The target is a PilT protein domain protein from Thermoproteota: MSRRGLRLLLDTSFLLPVLGFETSQRVMRALPRLAGHELYYSEISLLEALWKIVKVLRGRPAGDIQRVVEGVQAIRDSMSHAPMTAEAVEQAIRMYMMGHRDMVDNLLYSIALANNLTLLTIDDSLVEFIRRHKLPEEHITTPEEL

The starting antibody Fv, with its heavy chain (HC) and light chain (LC) each numbered sequentially, is: VH: EVKLEESGGGLVQPGGSMKLSCAASGFTSNNYIIDWVRQSPEKGLEWVAEIYRFPILIAIHYAESVKGRFTVSRDDSKSSVYLQMNSLRAEDTGIYYCSGLALDYWGQGTLVTVSA VL: QVVLTQSPGIMSASPGEKVTITCSASSSVYVVYWFQQKPGTSPKLWIYSTSNLASGVPARFRGSGSGTSYSLTISRMEAEDAATYYCQQDLYLPPTFGGGTKLEIK

Backbone model:
Amino acid sequence: MSRRGLRLLLDTSFLLPVLGFETSQRVMRALPRLAGHELYYSEISLLEALWKIVKVLRGRPAGDIQRVVEGVQAIRDSMSHAPMTAEAVEQAIRMYMMGHRDMVDNLLYSIALANNLTLLTIDDSLVEFIRRHKLPEEHITTPEEL
Amino acid sequence: EVKLEESGGGLVQPGGSMKLSCAASGFTSNNYIIDWVRQSPEKGLEWVAEIYRFPILIAIHYAESVKGRFTVSRDDSKSSVYLQMNSLRAEDTGIYYCSGLALDYWGQGTLVTVSA
Amino acid sequence: QVVLTQSPGIMSASPGEKVTITCSASSSVYVVYWFQQKPGTSPKLWIYSTSNLASGVPARFRGSGSGTSYSLTISRMEAEDAATYYCQQDLYLPPTFGGGTKLEIK
């Protein structure tokens, strides 16, 4: 399989830098390795990012808000939207019932599965859960595997 | 097809300046990375600098040995990346490569010789 | 910064011999990359993410390892494999390369 040309659904951590918020070195060093792939986003990740951002924007200059707004537009202009389907909702609920309690992660993986995408994540516990329960592993990956 | 071509190398005296160019084509968007890597017999392969764009994020990083002396820039209208090298030292001598997509693609290299 | 130490620095192998080149990291990295370089040419990506062969790389090559210890193996040496091989990490800034292993054919 080609090293490039994957269809990657980005988890929230990979969207935050576009919005002006640096994250872990693991994420920041991975950003250059996304070149050459098709990038997708979900509104679920944008909502999660906004919740994280408002917790740290208190007392920040209006320029930081403007960067967030410009970042969202840039994501919409340069990445493809991955819709949340009924099938993705069902799968996310089943993952919750199987013991994975983070519904954002459940939805993102399930959106990737339903749209034939690969979720890019740094959440090792999600990756382990997928493997342990023998869910399709071709729909999840980590930056190290790029 | 990704193509990278370096130019601008040559002979320069210590303390001098030189500007290298990397002509890049075949990338699918402006969301690409260019790294500068140099090679010498003494140090082997040594990463020098990188510049990349990830939507509106622009990131530039330098090796500690060149910080303050080298500057990377890009001109998307010309599909080119530049390495401005100032206050050159003998240890900067080497073949300078530009590479793309996290070192997947390399140009042919351009020789920089810093000698009195 | 992460220092990558390759061993051996130079080695020779006869056609058909098994070759192993090692790359040791000063601290744990998740993966390494391998590059092949022949005289007068630029490096080529050879193995990525520790064990995946780049396009066009013969199946006799294999990459393996984890943590601080990585290797490149050629199951049966061929004359065209004579080259210098470099390992590289890019988990931590600055990205760093090993010193190279020059592999010669006997």

All structures and effects described here are computed predictions, with no laboratory measurement behind them.

## Variant 1

HC D104M is combined with LC Y33I and L91F. HC D104, in CDR-H3, forms salt bridges with target R3 and R4, LC Y33 hydrogen-bonds to the backbone of target L146, and LC L91 grazes target Q25, R29 and E144. Predicted affinity falls sharply, and the starting design remains the reference. No reliable binding pose emerges. Removing the charge and the hydroxyl may both cost binding, but the swaps cannot be separated.

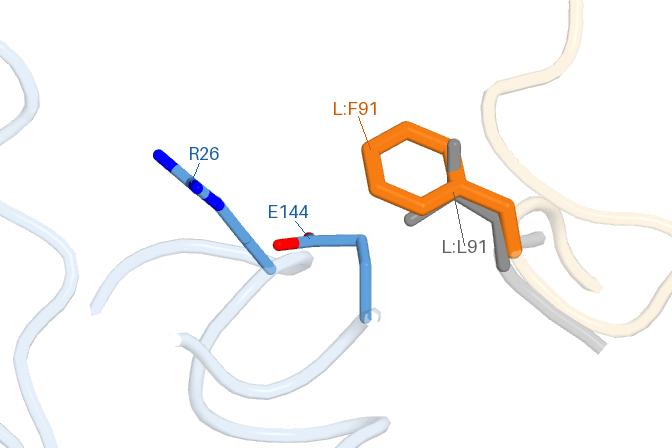
LC L91F is overlaid on the reference pose near target R26 and E144, with the old side chain gray, the new one orange and the target blue. Here and below, any dashes link polar atoms that lie close in one sampled model; the discussion ignores those that don't recur across predictions.

## Variant 2

LC S49V alters a CDR-L2 serine that hydrogen-bonds to the backbone of target E144 and L146, while LC Y92S shortens a CDR-L3 residue resting on target Q25. The variant is predicted to bind about as well as the reference and is not kept. LC V49 packs against target E145, and LC S92 only brushes target R29. The original contacts appear replaceable.

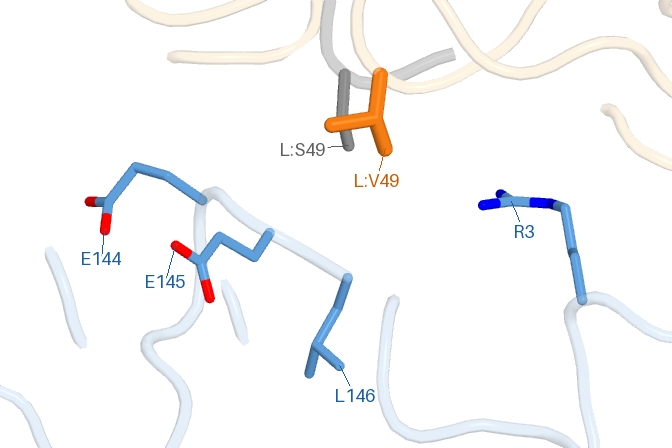
LC S49V is shown with target R3, E144, E145 and L146.

## Variant 3

HC I33V trims one carbon from a CDR-H1 residue lying against target P32. The swap favors binding in the prediction, and the variant becomes the reference. Valine keeps that contact, HC E50 now also packs on target P32, and LC D90 gains a backbone hydrogen bond to target R33. The smaller side chain may let this target helix settle closer to both chains.

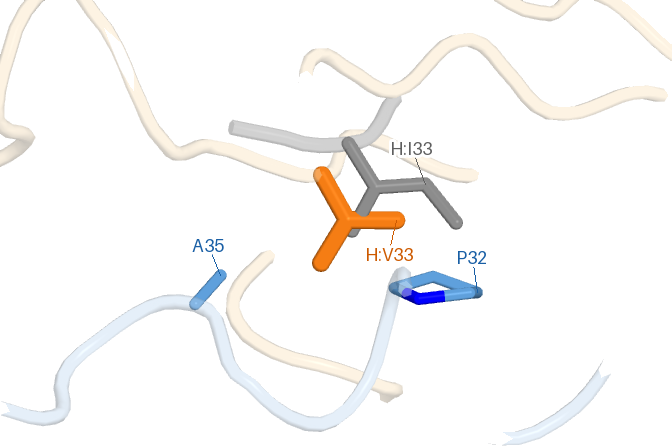
HC I33V is shown with target P32 and A35.

## Variant 4

HC N30R and P55L accompany LC Y30L. HC N30 grazes target S78, HC P55 in CDR-H2 packs on target V18 and M79, and LC Y30 in CDR-L1 lies against target E144. The computed result is a gain in binding, and all three swaps enter the reference.

HC L55 keeps proline's partners and adds target A74, I75 and S78, while LC L30 adds target R26. HC R30 remains peripheral. Fuller coverage of a largely nonpolar patch by HC L55 is a plausible reason, though no swap is tested alone.

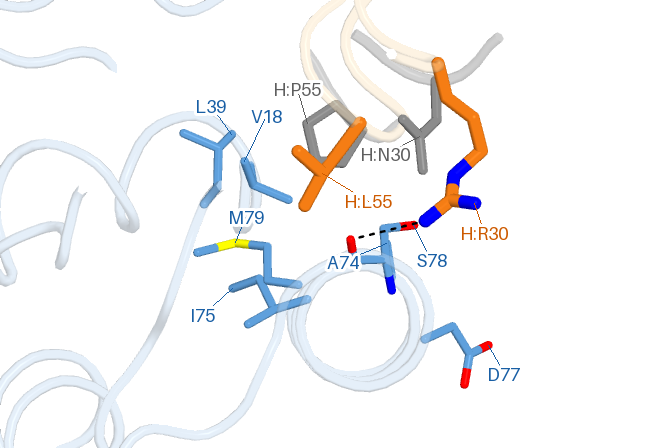
HC P55L and N30R are shown with target residues including V18, A74, I75, S78 and M79.

## Variant 5

LC P95L replaces a CDR-L3 proline that only skims target R29. Predicted affinity hardly moves, and the reference stands. Leucine is just as marginal a contact, so this position probably contributes little.

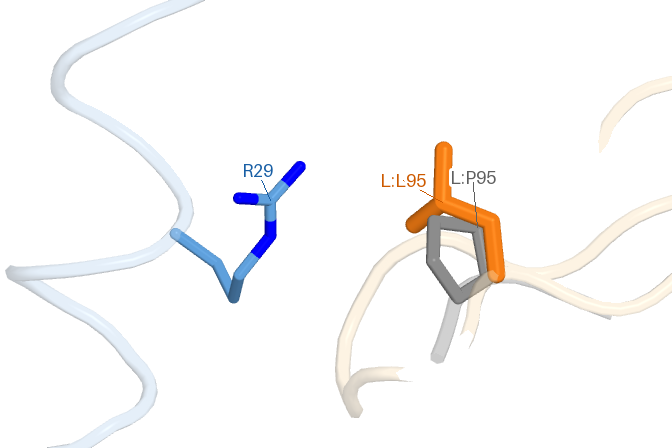
LC P95L is shown with target R29.

## Variant 6

HC F54L is paired with HC Y105K. In the reference, HC F54 in CDR-H2 sits among target L10, V18, L31, L34 and L39, while HC Y105 in CDR-H3 grazes target S2. The variant is expected to bind better and becomes the reference.

HC L54 retains target V18, L31 and L34, and HC K105 only brushes target M1. Leucine may fit this aliphatic pocket more comfortably than a rigid ring, despite reaching less of it. The lysine's share of the gain is not isolated.

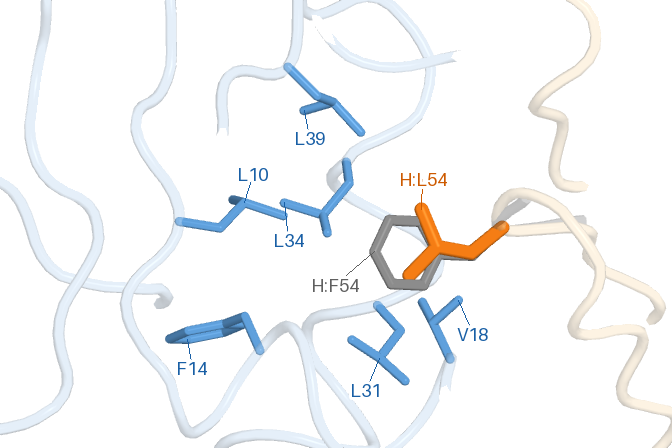
HC F54L is shown with target L10, F14, V18, L31, L34 and L39.

## Variant 7

HC L55I and I56F alter neighbors in CDR-H2. HC L55 covers target V18, A74, I75, S78 and M79, and HC I56 lies along target R67, E70, G71 and A74. Together the swaps are predicted to disfavor binding, and they are dropped.

HC I55 loses target V18 and I75, and HC F56 keeps only target A74. Both replacements are hydrophobic, which suggests that side-chain shape matters along this helix.

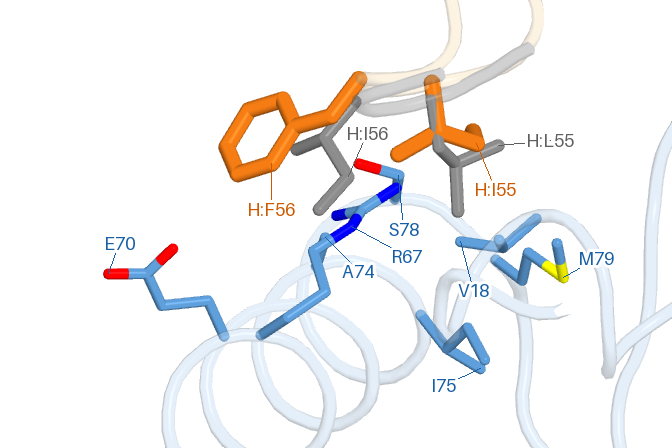
HC L55I and I56F are shown with target V18, R67, E70, A74, I75, S78 and M79.

## Variant 8

HC Y52M and L101G accompany LC L91W. HC Y52 in CDR-H2 packs on target L31 and P32, and LC L91 on target R26. HC L101 in CDR-H3 contacts target R4 and A35, with a backbone hydrogen bond to the arginine. The modelled result is a loss of binding, so the reference is retained.

HC M52 keeps its partners and LC W91 adds target Q25, but HC G101 gives up the leucine's contacts. The salt bridge from HC E50 to target R29 also disappears. These losses may outweigh the added contacts.

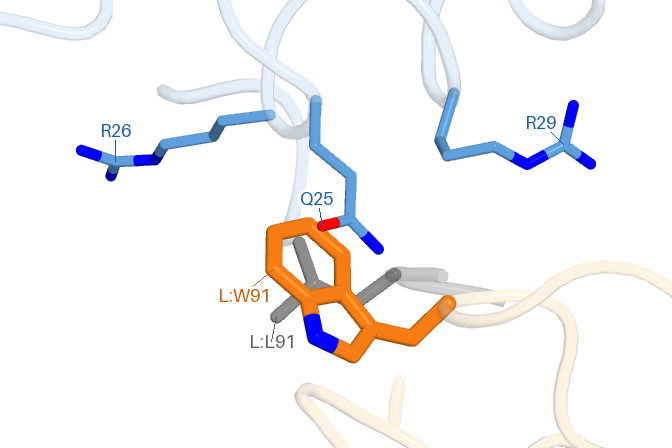
LC L91W is shown with target Q25, R26 and R29.

## Variant 9

HC L54A shrinks the residue held by target V18, L31 and L34, while HC A102Q enlarges a CDR-H3 residue packed on target R33. Predicted affinity drops steeply, and neither swap is kept. The complex has no dependable pose. Alanine could leave the pocket underfilled, glutamine could crowd the helix, or both.

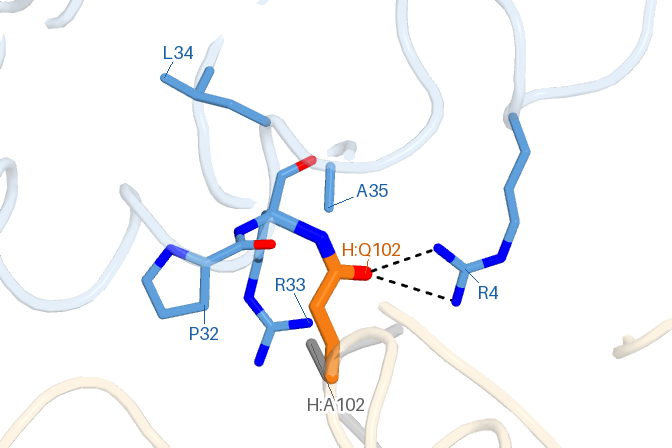
HC A102Q is shown with target R4, P32, R33, L34 and A35.

## Variant 10

HC T28S, Y52W and K105Y are made together. HC T28 has no stable target contact, HC Y52 lies on target L31 and P32, and HC K105 grazes target M1. The variant is predicted to be about as able to bind as the reference, which stays.

HC W52 preserves the packing, suggesting room for a larger aromatic ring, and the other two positions make no lasting contact. Restoring HC Y105 at no apparent cost hints that HC F54L drove the gain in variant 6.

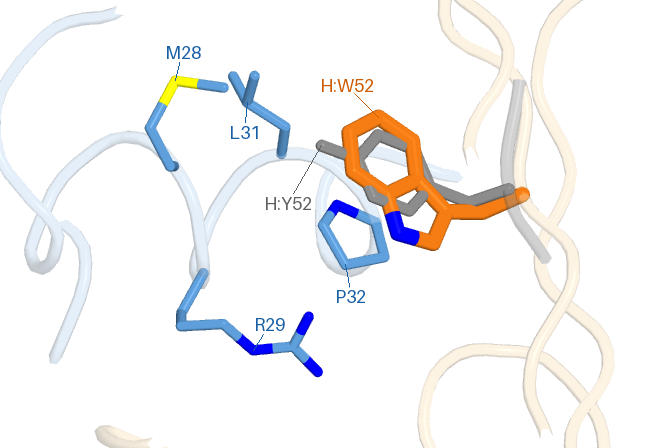
HC Y52W is shown with target M28, R29, L31 and P32.

## Variant 11

LC Y33M replaces a CDR-L1 tyrosine that now only skims target R33, E144 and L146. The swap is binding-neutral in the prediction and is not adopted. Methionine merely grazes target R3. The tyrosine's hydrogen bond from the starting design is already absent in this reference, so there is probably little to lose.

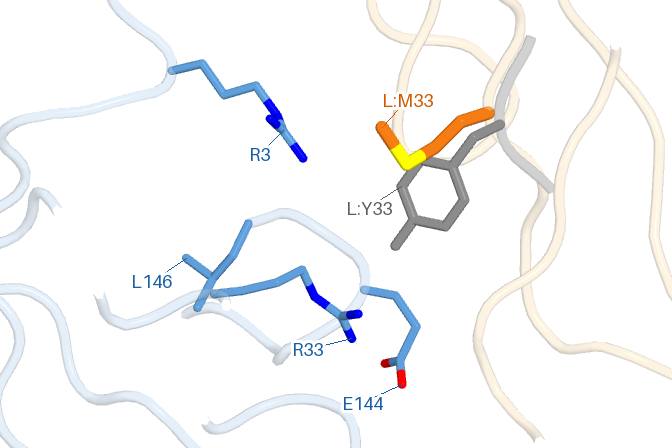
LC Y33M is shown with target R3, R33, E144 and L146.

## Variant 12

LC V31P, L53D and D90N span the light-chain CDRs. LC V31 packs on target E144, LC L53 makes no steady contact, and LC D90 forms salt bridges with target R29 and R33. Computed binding is on a par with the reference, which is unchanged.

LC P31 keeps the valine's contact, and LC D53 stays clear of the target. LC N90 hydrogen-bonds to target R29, while LC Y33 gains a hydrogen bond to target R33. Neutral polar contacts may make up for the lost charge.

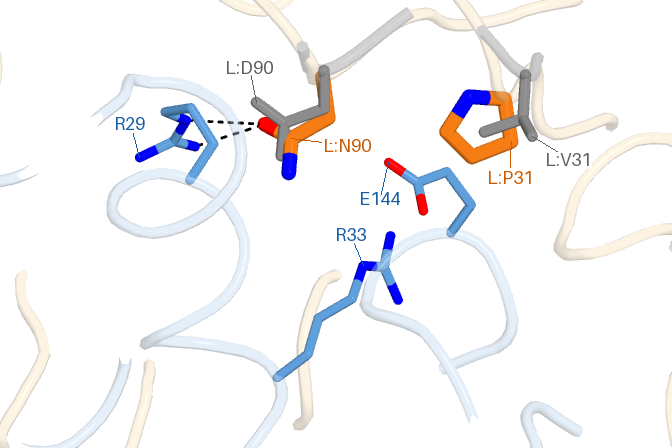
LC D90N and V31P are shown with target R29, R33 and E144.

## Variant 13

HC V33S puts a small polar residue where valine packs on target P32. Predicted affinity moves downward, and valine stays. Serine still touches target P32 and hydrogen-bonds to its backbone, but HC L101 loses its backbone hydrogen bond to target R4. Since valine also outperforms isoleucine, the position seems to prefer a compact nonpolar group, even over an added hydrogen bond.

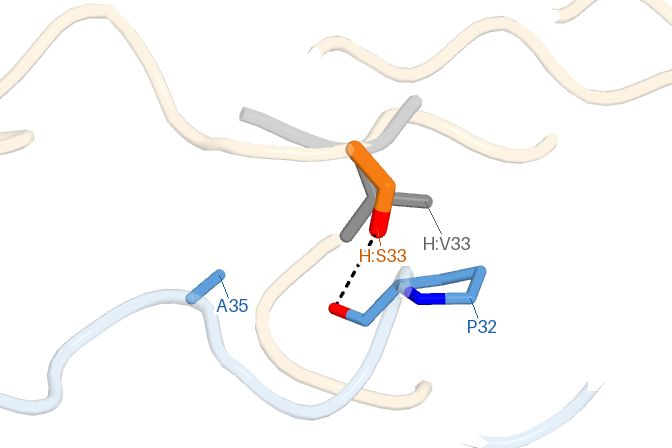
HC V33S is shown with target P32 and A35.

## Variant 14

HC I56V shortens the side chain lying along target R67, E70, G71 and A74, and LC D90F removes the carboxylate paired with target R29 and R33. The variant is expected to bind less well and is set aside.

HC V56 makes only glancing contact with the helix. LC F90 packs on target R33 and has a backbone hydrogen bond to target R29, but no polar side chain to offer either arginine. Either swap could explain the decline.

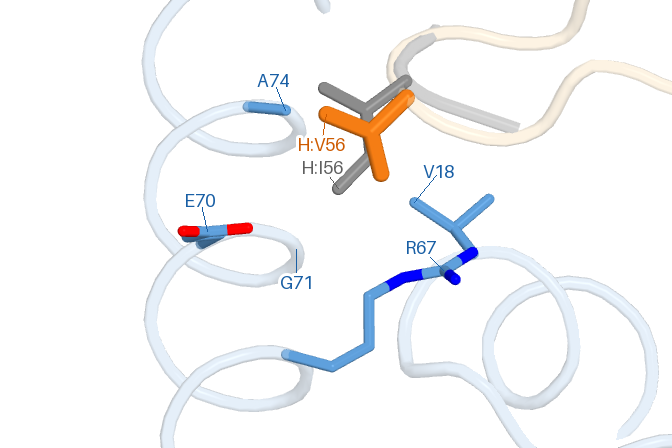
HC I56V is shown with target V18, R67, E70, G71 and A74.

## Variant 15

HC Y52D replaces the ring on target L31 and P32, and LC P95V alters the proline skimming target R29. The pair disfavors predicted binding and is not carried forward.

HC D52 retains only target P32, HC L54 also loses target L31, and LC D90 loses its salt bridge to target R29. LC V95 remains marginal. Given the tolerance for leucine there, the likelier cause is the short, charged aspartate on a nonpolar surface.

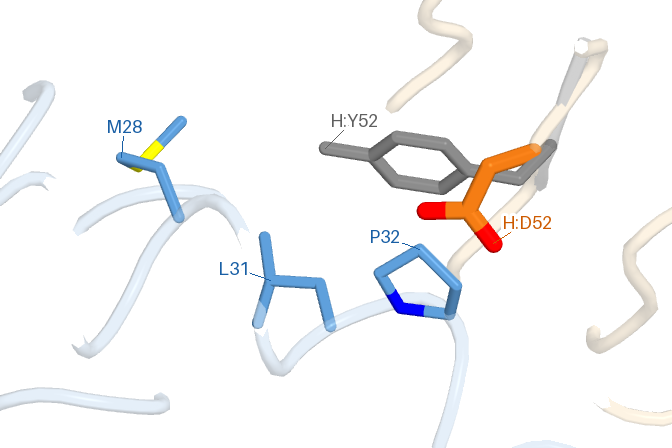
HC Y52D is shown with target M28, L31 and P32.

## Variant 16

HC T28S and Y32W, both in CDR-H1, accompany LC P95L. HC T28 has no steady partner, HC Y32 grazes target A35, and LC P95 grazes target R29. Modelled binding roughly matches the reference, and the swaps are not kept. Each replacement is as peripheral as its predecessor, which probably explains the lack of effect.

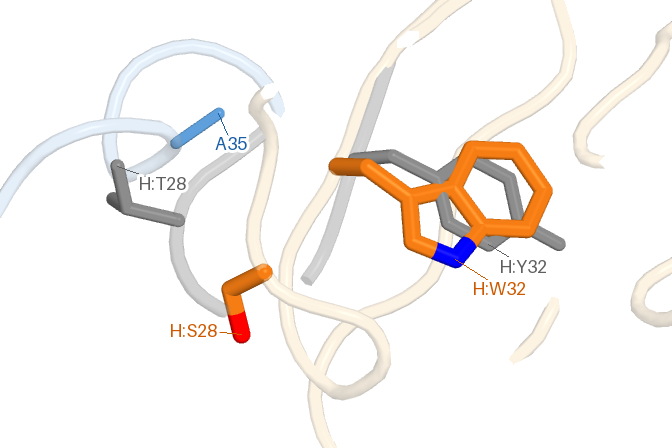
HC Y32W and T28S are shown with target A35.

## Variant 17

HC L54G removes the side chain lodged against target V18, L31 and L34, while LC Y92V changes a residue that now only brushes target Q25 and R29. Predicted affinity falls far below that of the reference, which is retained. No credible pose is found. Variant 2 tolerates serine at LC position 92, and variant 9 also fares badly with a small residue at HC position 54, so the emptied pocket is the likelier cause.

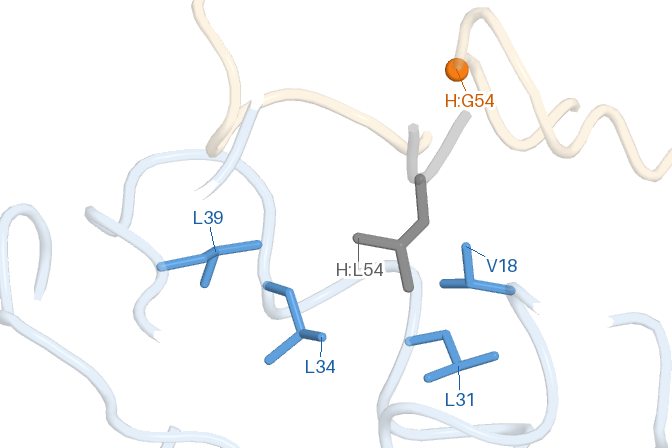
HC L54G is overlaid on the reference pose with target V18, L31, L34 and L39.

## Final design and target preferences

The best design is variant 6, carrying HC N30R, I33V, F54L, P55L and Y105K with LC Y30L. It has a confidently modelled interface and is predicted to bind far better than the starting design.

Its sequence is: VH: EVKLEESGGGLVQPGGSMKLSCAASGFTSRNYVIDWVRQSPEKGLEWVAEIYRLLILIAIHYAESVKGRFTVSRDDSKSSVYLQMNSLRAEDTGIYYCSGLALDKWGQGTLVTVSA VL: QVVLTQSPGIMSASPGEKVTITCSASSSVLVVYWFQQKPGTSPKLWIYSTSNLASGVPARFRGSGSGTSYSLTISRMEAEDAATYYCQQDLYLPPTFGGGTKLEIK

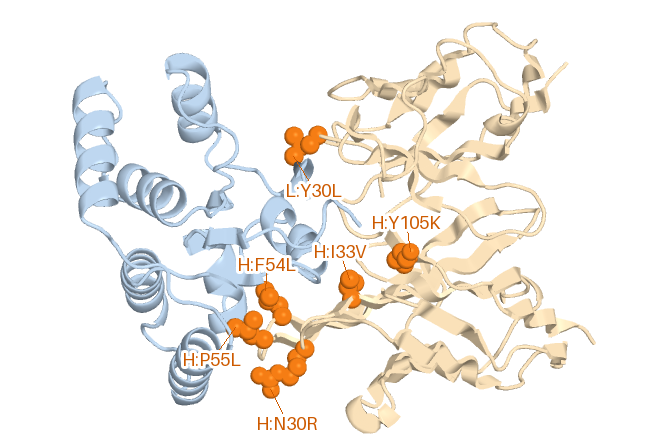
The final complex is shown with the target pale blue, the binder pale orange and the side chains that differ from the start as orange spheres.

The predictions favor a closely fitted hydrophobic CDR-H2. Leucine suits HC position 54, against target V18, L31 and L34, and HC position 55, against target V18, A74, I75, S78 and M79. Isoleucine suits HC position 56, along the helix bearing target R67 to A74. Around target P32, they favor an aromatic residue at HC position 52 and valine at HC position 33, the latter supported by single swaps.

Around this core, the favored design meets target arginines with acidic residues: HC E50 pairs with target R29, HC D104 with target R4, and LC D90 with target R29 and R33, although asparagine appears acceptable at that LC position. HC L101 and A102 add packing on target R4, A35 and R33.

The predictions argue against serine at HC position 33. On the less direct evidence of combined swaps, they also argue against tiny residues at HC position 54, aspartate at HC position 52, reshaping HC L55 and I56, and stripping away the CDR-H3 contacts. Peripheral sites such as HC positions 28 and 32 and LC positions 53 and 95 tolerate the swaps tried, but show no predicted gain.